The target is a KTSC domain-containing protein from Salisediminibacterium.

Target sequence: MEQTTIRDGYFDHLKFDDSNKQLHVRFSSGKYFLHYEVNKFDYIGLLSSSQMRRYYEDTILKKYPPEDMKN

Starting nanobody, numbered sequentially along the chain: QVKLQQSGGGLVQPGGSLRLSCAASESITGIYYIGWYRQAPGNQRELVATISSDGSTGYADSVKGRFTISRDNAKNTVYLQMNNLEPGDTAVYYCNLLLLSRSGRLYNYWGQGTQVTVSS

Computed backbone of the complex, before any changes:
């Protein structure tokens, strides 16, 4: 599982578990979302986006409902 | 700083084929993703194909079965073979390198773009 540090004021970091197709999102607020069954293509699309927050909200959140991990 | 040099675009008739190339200025090691994006006038840039450092590939639904991404590590080059081209494939194609450092820092590099035009 690899971790990508973003620190753009919205995201703190992302972790993608390719084996389990799970995307872990830690927000700058301290919130933590876990997304299930995430296609690697969409994860790569998120990382390469010039507007990551918009991509996340428009694509990831709509396609892959998260579990709020409350930690 | 990695530089990406693209080549291979052009004008082709429907049903034709083209191969795009994206040559990196240096050998890329570690965890990385290389992708091809395309942007038609008036549209958002869309991801069409990816290849990861582990060799796994992915494609947009619109190009599956027609486009093939491949890598030649000896030449630091990634290719996009585009077969059975349609007018809807007309766009500027960009290669992209995402390089993840050991510390988790993401480096994002773009090629200069190359025009593909599918027209009779």
């Amino acid at each position: 599982m690899e971790q990508t540090t973003i620190r753009d004021g919205y995201f703190d970091h992302l972790k993608f578990d390719d084996s389990n197709k799970q995307l872990h999102v830690r927000f700058s607020s301290g919130k933590y979302f876990l997304h299930y069954e995430v296609n690697k293509f969409d994860y790569i699309g998120l990382l390469s986006s010039s507007q990551m927050r918009r991509y996340y909200e428009d694509t990831i959140l709509k396609k892959y409902p998260p579990e709020d991990m409350k930690n | 700083q990695v530089k990406l040099q693209q080549s291979g675009g052009g004008l082709v008739q429907p049903g034709g084929s083209l191969r795009l190339s994206c040559a990196a200025s240096e050998s890329i090691t570690g965890i990385y993703y290389i992708g091809w994006y395309r942007q038609a006038p008036g549209n958002q840039r869309e991801l069409v194909a990816t290849i990861s450092s582990d060799g796994s590939t992915g494609y947009a639904d619109s190009v599956k079965g027609r486009f093939t991404i491949s890598r030649d590590n000896a030449k630091n080059t990634v290719y996009l073979q585009m077969n059975n081209l349609e007018p809807g494939d007309t766009a500027v194609y960009y290669c992209n390198l995402l390089l993840l450092s050991r510390s988790g820092r993401l480096y994002n590099y773009w090629g200069q773009g190359t025009q593909v035009t599918v027209s009779s």

Every structure and every effect on binding described here comes from computation, not from experiment.

## Step 1: Tyr32 in CDR1

The first change is p.Tyr32Asn, at a binder tyrosine that makes no steady contact with the target. Predicted binding is stronger, and this variant becomes the best design so far. Asn32 only grazes the target's Glu2, so the contacts explain little. A small, neutral amide may sit more comfortably near that carboxylate than a bulky ring does.

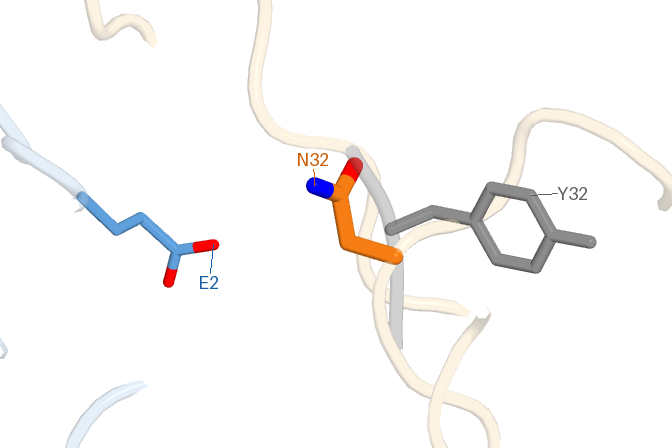
The p.Tyr32Asn change beside target Glu2, with the old side chain in gray, the new one in orange and the target in blue. Dashes in these pictures mark polar contacts in a single prediction; the text follows the consensus of the predictions, so the two can differ.

## Step 2: Tyr33 in CDR1

Next door, binder Tyr33 hydrogen-bonds to target Glu2 and packs against Glu2, Lys40, Tyr43, Ile44 and Leu47. With p.Tyr33Leu, the nanobody is predicted to bind far more weakly, so tyrosine stays. No reliable bound arrangement emerges. Leucine is hydrophobic but lacks the ring and hydroxyl that probably let tyrosine bridge the target's first strand and its helix.

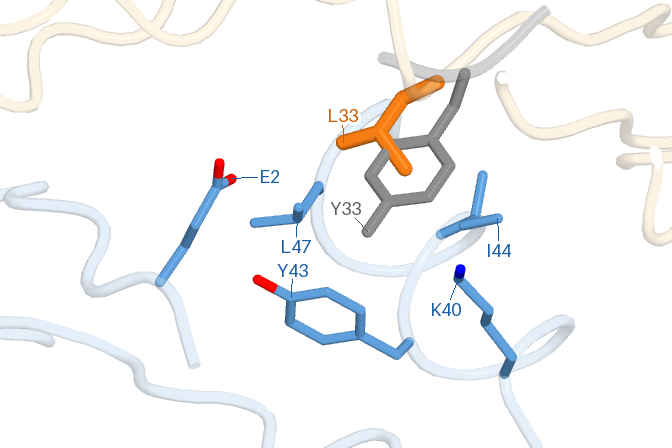
The p.Tyr33Leu change with target Glu2, Lys40, Tyr43, Ile44 and Leu47.

## Step 3: Thr50 in CDR2

The change p.Thr50Ala trims a binder residue that rests on Phe41 and Ile44 of the target helix. Predicted binding is essentially unchanged, and the change is not kept. Ala50 touches the same residues, while binder Ala60 now also meets Phe41. A small side chain seems sufficient here, with little owed to threonine's hydroxyl.

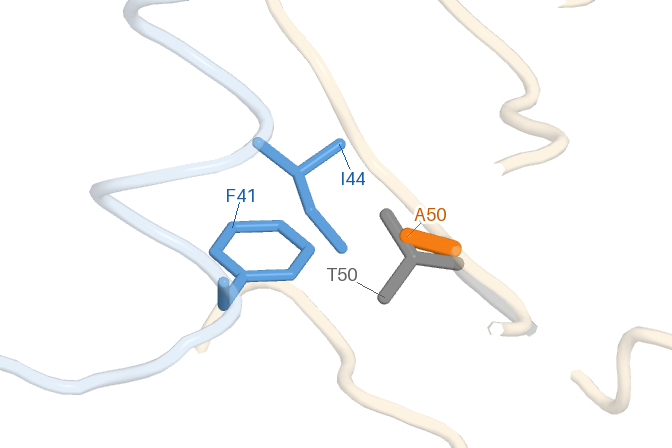
The p.Thr50Ala change with target Phe41 and Ile44.

## Step 4: Leu98 in CDR3

Binder Leu98 lies against target Leu47 and Ser48, and p.Leu98Phe puts an aromatic ring in its place. This is computed to be highly unfavorable and is dropped. The complex cannot be modelled with confidence, leaving no new contacts to inspect. One plausible reading is that the rigid ring is too large for the space beside the helix.

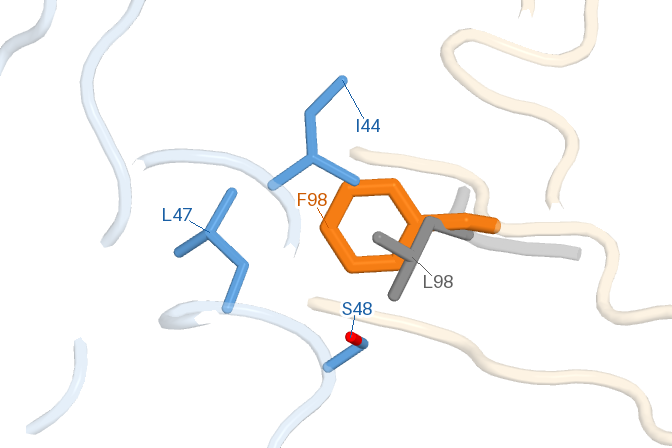
The p.Leu98Phe change with target Ile44, Leu47 and Ser48.

## Step 5: Tyr33 in CDR1

With p.Tyr33Met, a flexible chain replaces the binder ring that links target Glu2 to Lys40, Tyr43, Ile44 and Leu47. Predicted binding is much weaker, and the best design so far stands. As with leucine, the nanobody finds no dependable placement. Methionine can adapt to many hydrophobic surfaces, but it presumably cannot stand in for a flat ring tipped with a hydrogen-bond donor.

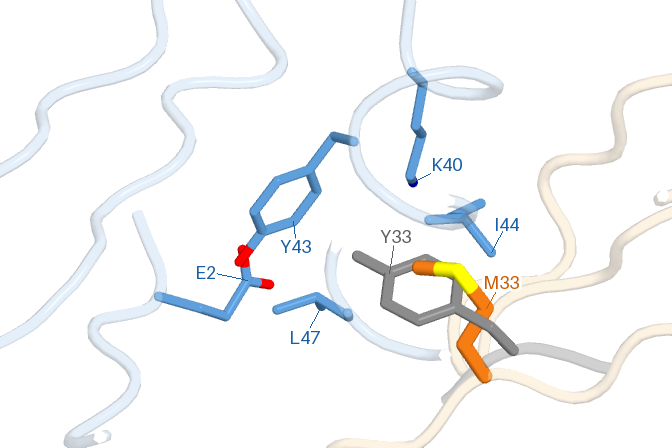
The p.Tyr33Met change with target Glu2, Lys40, Tyr43, Ile44 and Leu47.

## Step 6: Leu98 in CDR3

The change p.Leu98Gln brings a polar group to the binder position facing target Leu47 and Ser48. It is computed to be about neutral, so leucine is retained. Gln98 preserves that packing and adds a hydrogen bond to the backbone of target Ile44. The bond may just repay the cost of burying an amide, and the contrast with phenylalanine suggests that bulk matters more here than polarity.

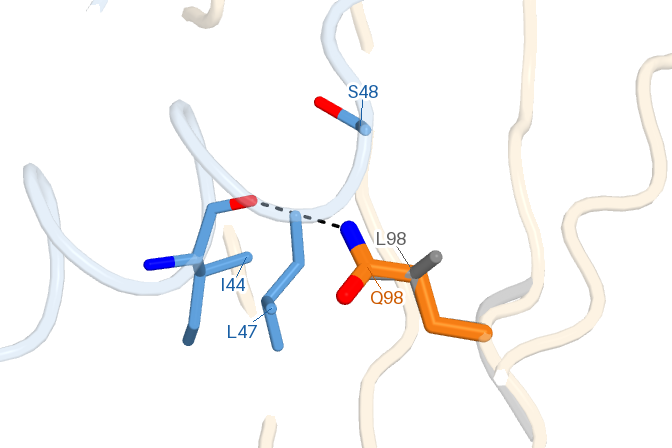
The p.Leu98Gln change with target Ile44, Leu47 and Ser48.

## Step 7: Gly58 in CDR2

Binder Gly58 only brushes target Phe41, and p.Gly58Glu gives it a long, acidic side chain. The variant is predicted to bind about as tightly as the best design so far and is not adopted. Glu58 and binder Ala60 both pack against Phe41, and binder Asp54 is no longer close to the like-charged target Asp18. These apparent gains may be offset by the cost of placing a charge beside a hydrophobic ring.

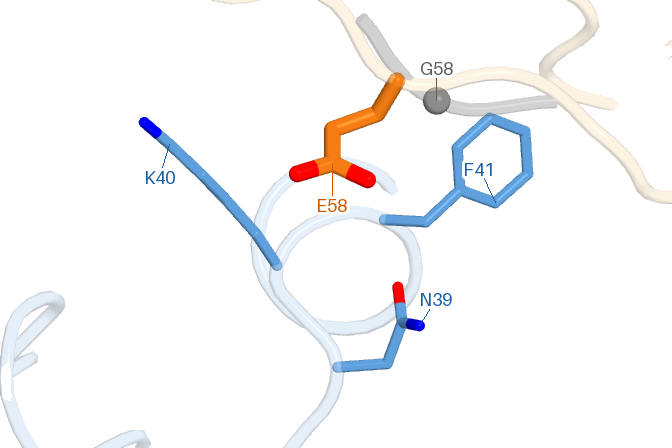
The p.Gly58Glu change with target Asn39, Lys40 and Phe41.

## Step 8: Tyr33 in CDR1

In p.Tyr33Val, a short, branched residue replaces the binder tyrosine that bonds to target Glu2 and spreads across the helix from Lys40 to Leu47. Predicted binding is far weaker, and the change is discarded. Val33 reaches only Ile44. Binder Ala60 picks up a contact with target Phe41, but this evidently cannot make up for the lost bond and broad packing.

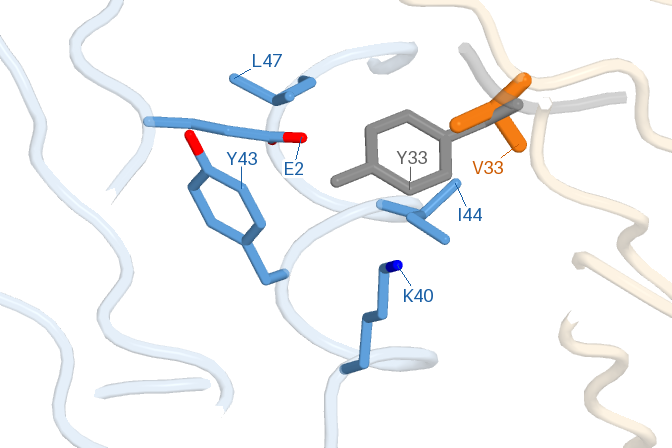
The p.Tyr33Val change with target Glu2, Lys40, Tyr43, Ile44 and Leu47.

## Step 9: Tyr33 in CDR1

The change p.Tyr33Gly removes the binder side chain that touches target Glu2, Lys40, Tyr43, Ile44 and Leu47. The result is computed to be very unfavorable, and tyrosine again stays. Gly33 makes no lasting contact, although binder Asn32 now hydrogen-bonds to Glu2. A neighboring bond to Glu2 therefore seems a poor substitute for a ring that also covers the helix.

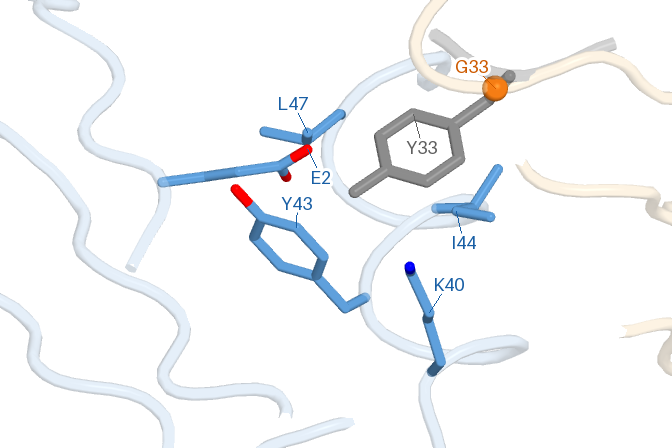
The p.Tyr33Gly change with target Glu2, Lys40, Tyr43, Ile44 and Leu47.

## Step 10: Leu100 in CDR3

Binder Leu100 packs against Glu2 and Thr4 on the target's first strand, and p.Leu100Ser makes it small and polar. This design is predicted to bind more weakly and is set aside. Ser100 merely skims target Gln3. Binder Asn32 gains a hydrogen bond to Glu2 and binder Ala60 meets Phe41, but the loss of nonpolar bulk against the strand probably outweighs both.

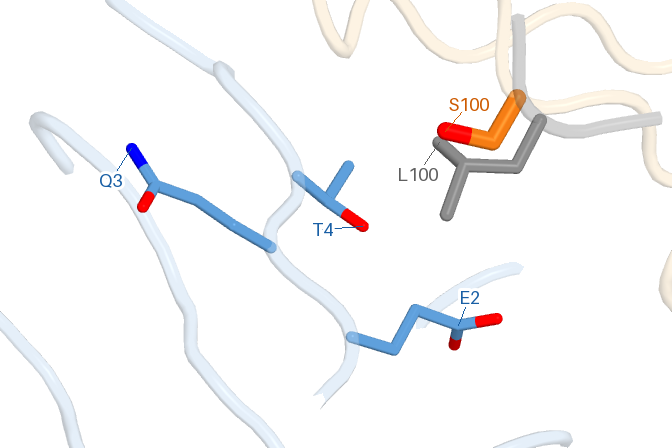
The p.Leu100Ser change with target Glu2, Gln3 and Thr4.

## Step 11: Asp54 in CDR2

Binder Asp54 forms a salt bridge with target Lys40 while lying near the like-charged target Asp18. The change p.Asp54Tyr is computed to be strongly unfavorable, so aspartate remains.

Tyr54 hydrogen-bonds to Lys40, but binder Ser52 loses its own bond to that lysine, Tyr33 leaves target Leu47, and Thr50 leaves target Ile44. New contacts from binder Ala60 to Phe41 and from binder Asn108 to the Ser48 backbone do not compensate. The ring may be shifting the nanobody on the helix, an effect that cannot be separated here from the loss of charge.

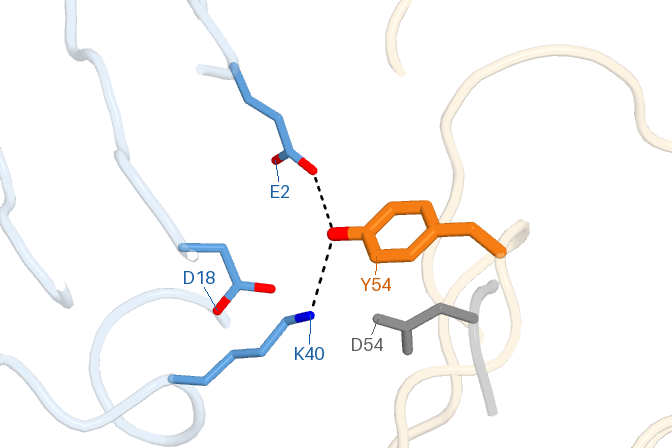
The p.Asp54Tyr change with target Glu2, Asp18 and Lys40.

## Step 12: Asn32 in CDR1

The change p.Asn32Glu alters the binder asparagine from step 1, which lightly touches target Glu2. Predicted binding becomes much weaker, and asparagine is kept. Glu32 puts a negative charge close to that of Glu2. Repulsion is the likely cause, since both neutral residues seen at this position fare better.

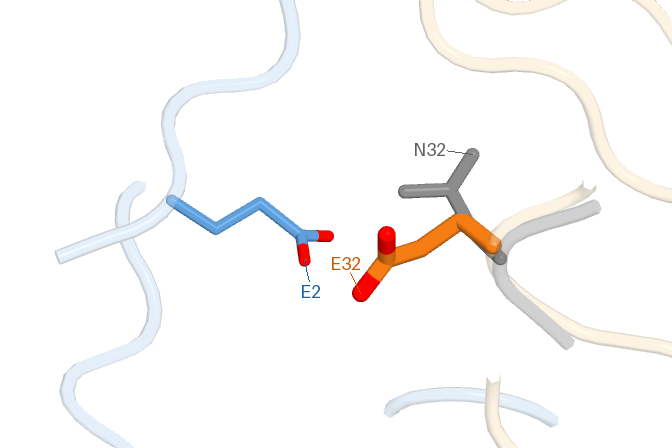
The p.Asn32Glu change with target Glu2.

## Step 13: Leu100 in CDR3

In p.Leu100Ile, the binder leucine lying on target Glu2 and Thr4 is exchanged for its isomer. The nanobody is predicted to bind more tightly, making this the best design so far, alongside the retained Asn32.

Ile100 packs against Glu2 but not Thr4, and binder Asn32 gains a hydrogen bond to Glu2. That bond also appeared with Ser100, so it cannot be the whole explanation. Isoleucine keeps the nonpolar bulk that serine lacks, and its branching near the backbone may help steady the loop.

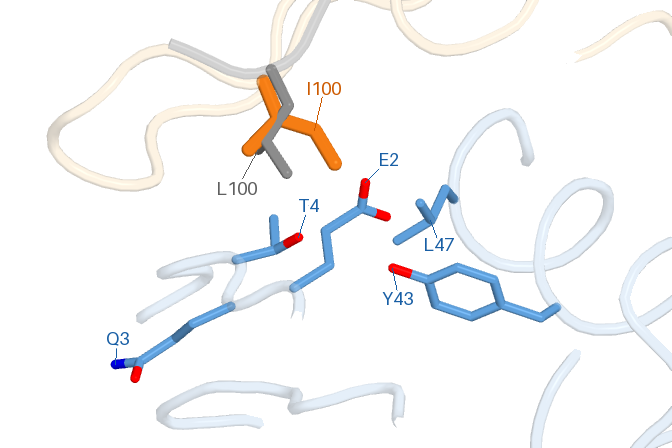
The p.Leu100Ile change with target Glu2, Gln3, Thr4, Tyr43 and Leu47.

## Step 14: Ser52 in CDR2

Binder Ser52 hydrogen-bonds to target Lys40, and p.Ser52Gly takes its side chain away. Predicted binding is weaker, and the change is not carried forward.

Gly52 has no steady contact. Binder Asp54 and Ser56 re-engage Lys40, and binder Ile31 packs against Glu2, but Asn32 loses its bond to Glu2, Tyr33 its contact with Tyr43, and Thr50 its contact with Phe41. The serine hydroxyl may help position the nanobody in a way that other partners for Lys40 do not.

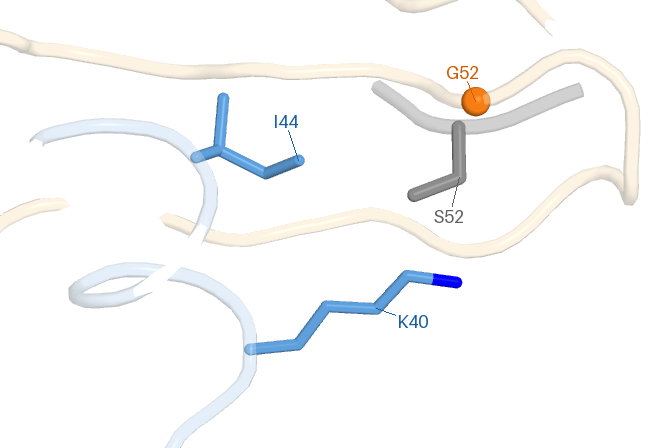
The p.Ser52Gly change with target Lys40 and Ile44.

## Step 15: Ser52 in CDR2

The change p.Ser52Pro replaces the same binder partner of target Lys40 with a rigid ring. This variant is predicted to bind far more weakly, so serine stays.

Pro52 just grazes target Ile44. Binder Asp54 and Ser56 again take up Lys40, while Asn32 loses its bond to Glu2 and Tyr33 its contact with Tyr43. Binder Asn108 switches its hydrogen bond from the backbone of target Leu47 to that of Ser48. Proline lacks the hydroxyl, as glycine does, and probably also strains the loop.

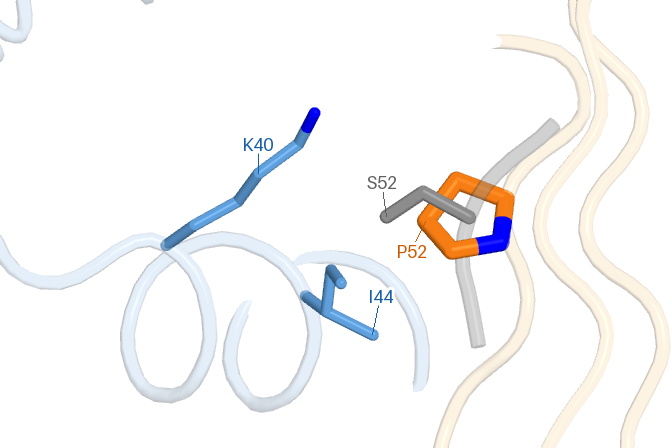
The p.Ser52Pro change with target Lys40 and Ile44.

## Step 16: Leu98 in CDR3

With p.Leu98Val, the binder side chain against target Leu47 and Ser48 becomes shorter. The change is computed to be favorable and is kept. Val98 still packs against Leu47 but no longer against Ser48, and binder Leu106 now reaches target Met52. Less bulk may let CDR3 settle closer to the target, which fits the neutral result for glutamine and the poor one for phenylalanine.

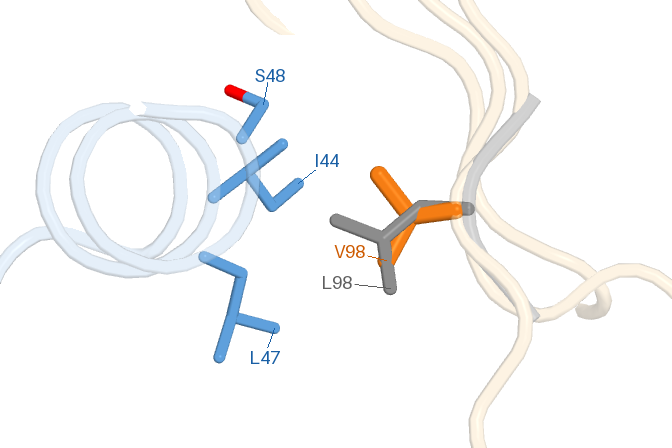
The p.Leu98Val change with target Ile44, Leu47 and Ser48.

## The resulting design

The best design overall carries p.Tyr32Asn, p.Leu98Val and p.Leu100Ile. Its interface is modelled with confidence, and its predicted binding is far stronger than that of the starting nanobody.

Final sequence: QVKLQQSGGGLVQPGGSLRLSCAASESITGINYIGWYRQAPGNQRELVATISSDGSTGYADSVKGRFTISRDNAKNTVYLQMNNLEPGDTAVYYCNLVLISRSGRLYNYWGQGTQVTVSS

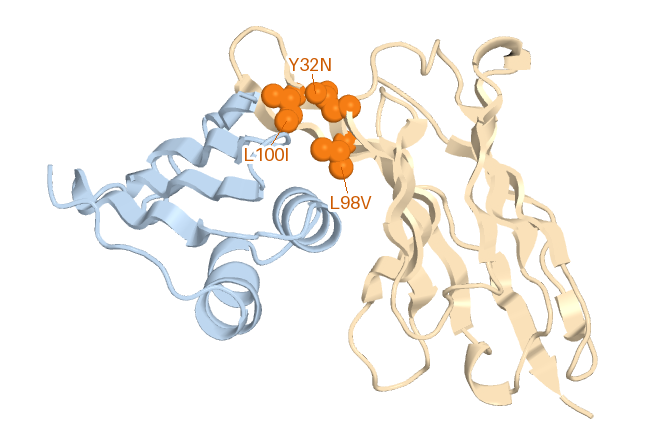
The final complex, with the target in pale blue, the binder in pale orange and the side chains that differ from the start as orange spheres.

## What this target wants

The predictions favor a binder that spans the target's first strand and the helical surface from Lys40 to Ser48. Binder Tyr33 is central, bonding to Glu2 while covering the helix, and the aliphatic residues and glycine tried in its place are all very unfavorable. Position 32 does best with a small, neutral hydrogen-bonding residue, and an acid there, facing Glu2, should be avoided.

In CDR3, the predictions favor compact, branched hydrophobic residues: valine at 98 against target Leu47 and isoleucine at 100 against target Glu2. Aromatic bulk at 98 and a small polar residue at 100 are disfavored.

In CDR2, serine at 52 is preferred to glycine or proline as a partner for target Lys40. Aspartate at 54 is preferred to tyrosine, although its salt bridge is absent from the final model. Positions 50 and 58 tolerate the changes tried without benefiting.

Other modelled contacts were never tested directly. Binder Tyr37 bonds to target Ser48, binder Leu47 and Ala60 pack against Phe41, and binder Leu106 lies on Thr4, Leu47 and Met52. Binder Gly104 and Asn108 bond to the target backbone at Thr5 and Leu47, respectively. Within this arrangement, the predictions favor refining the fit around Tyr33 over adding bulk or charge.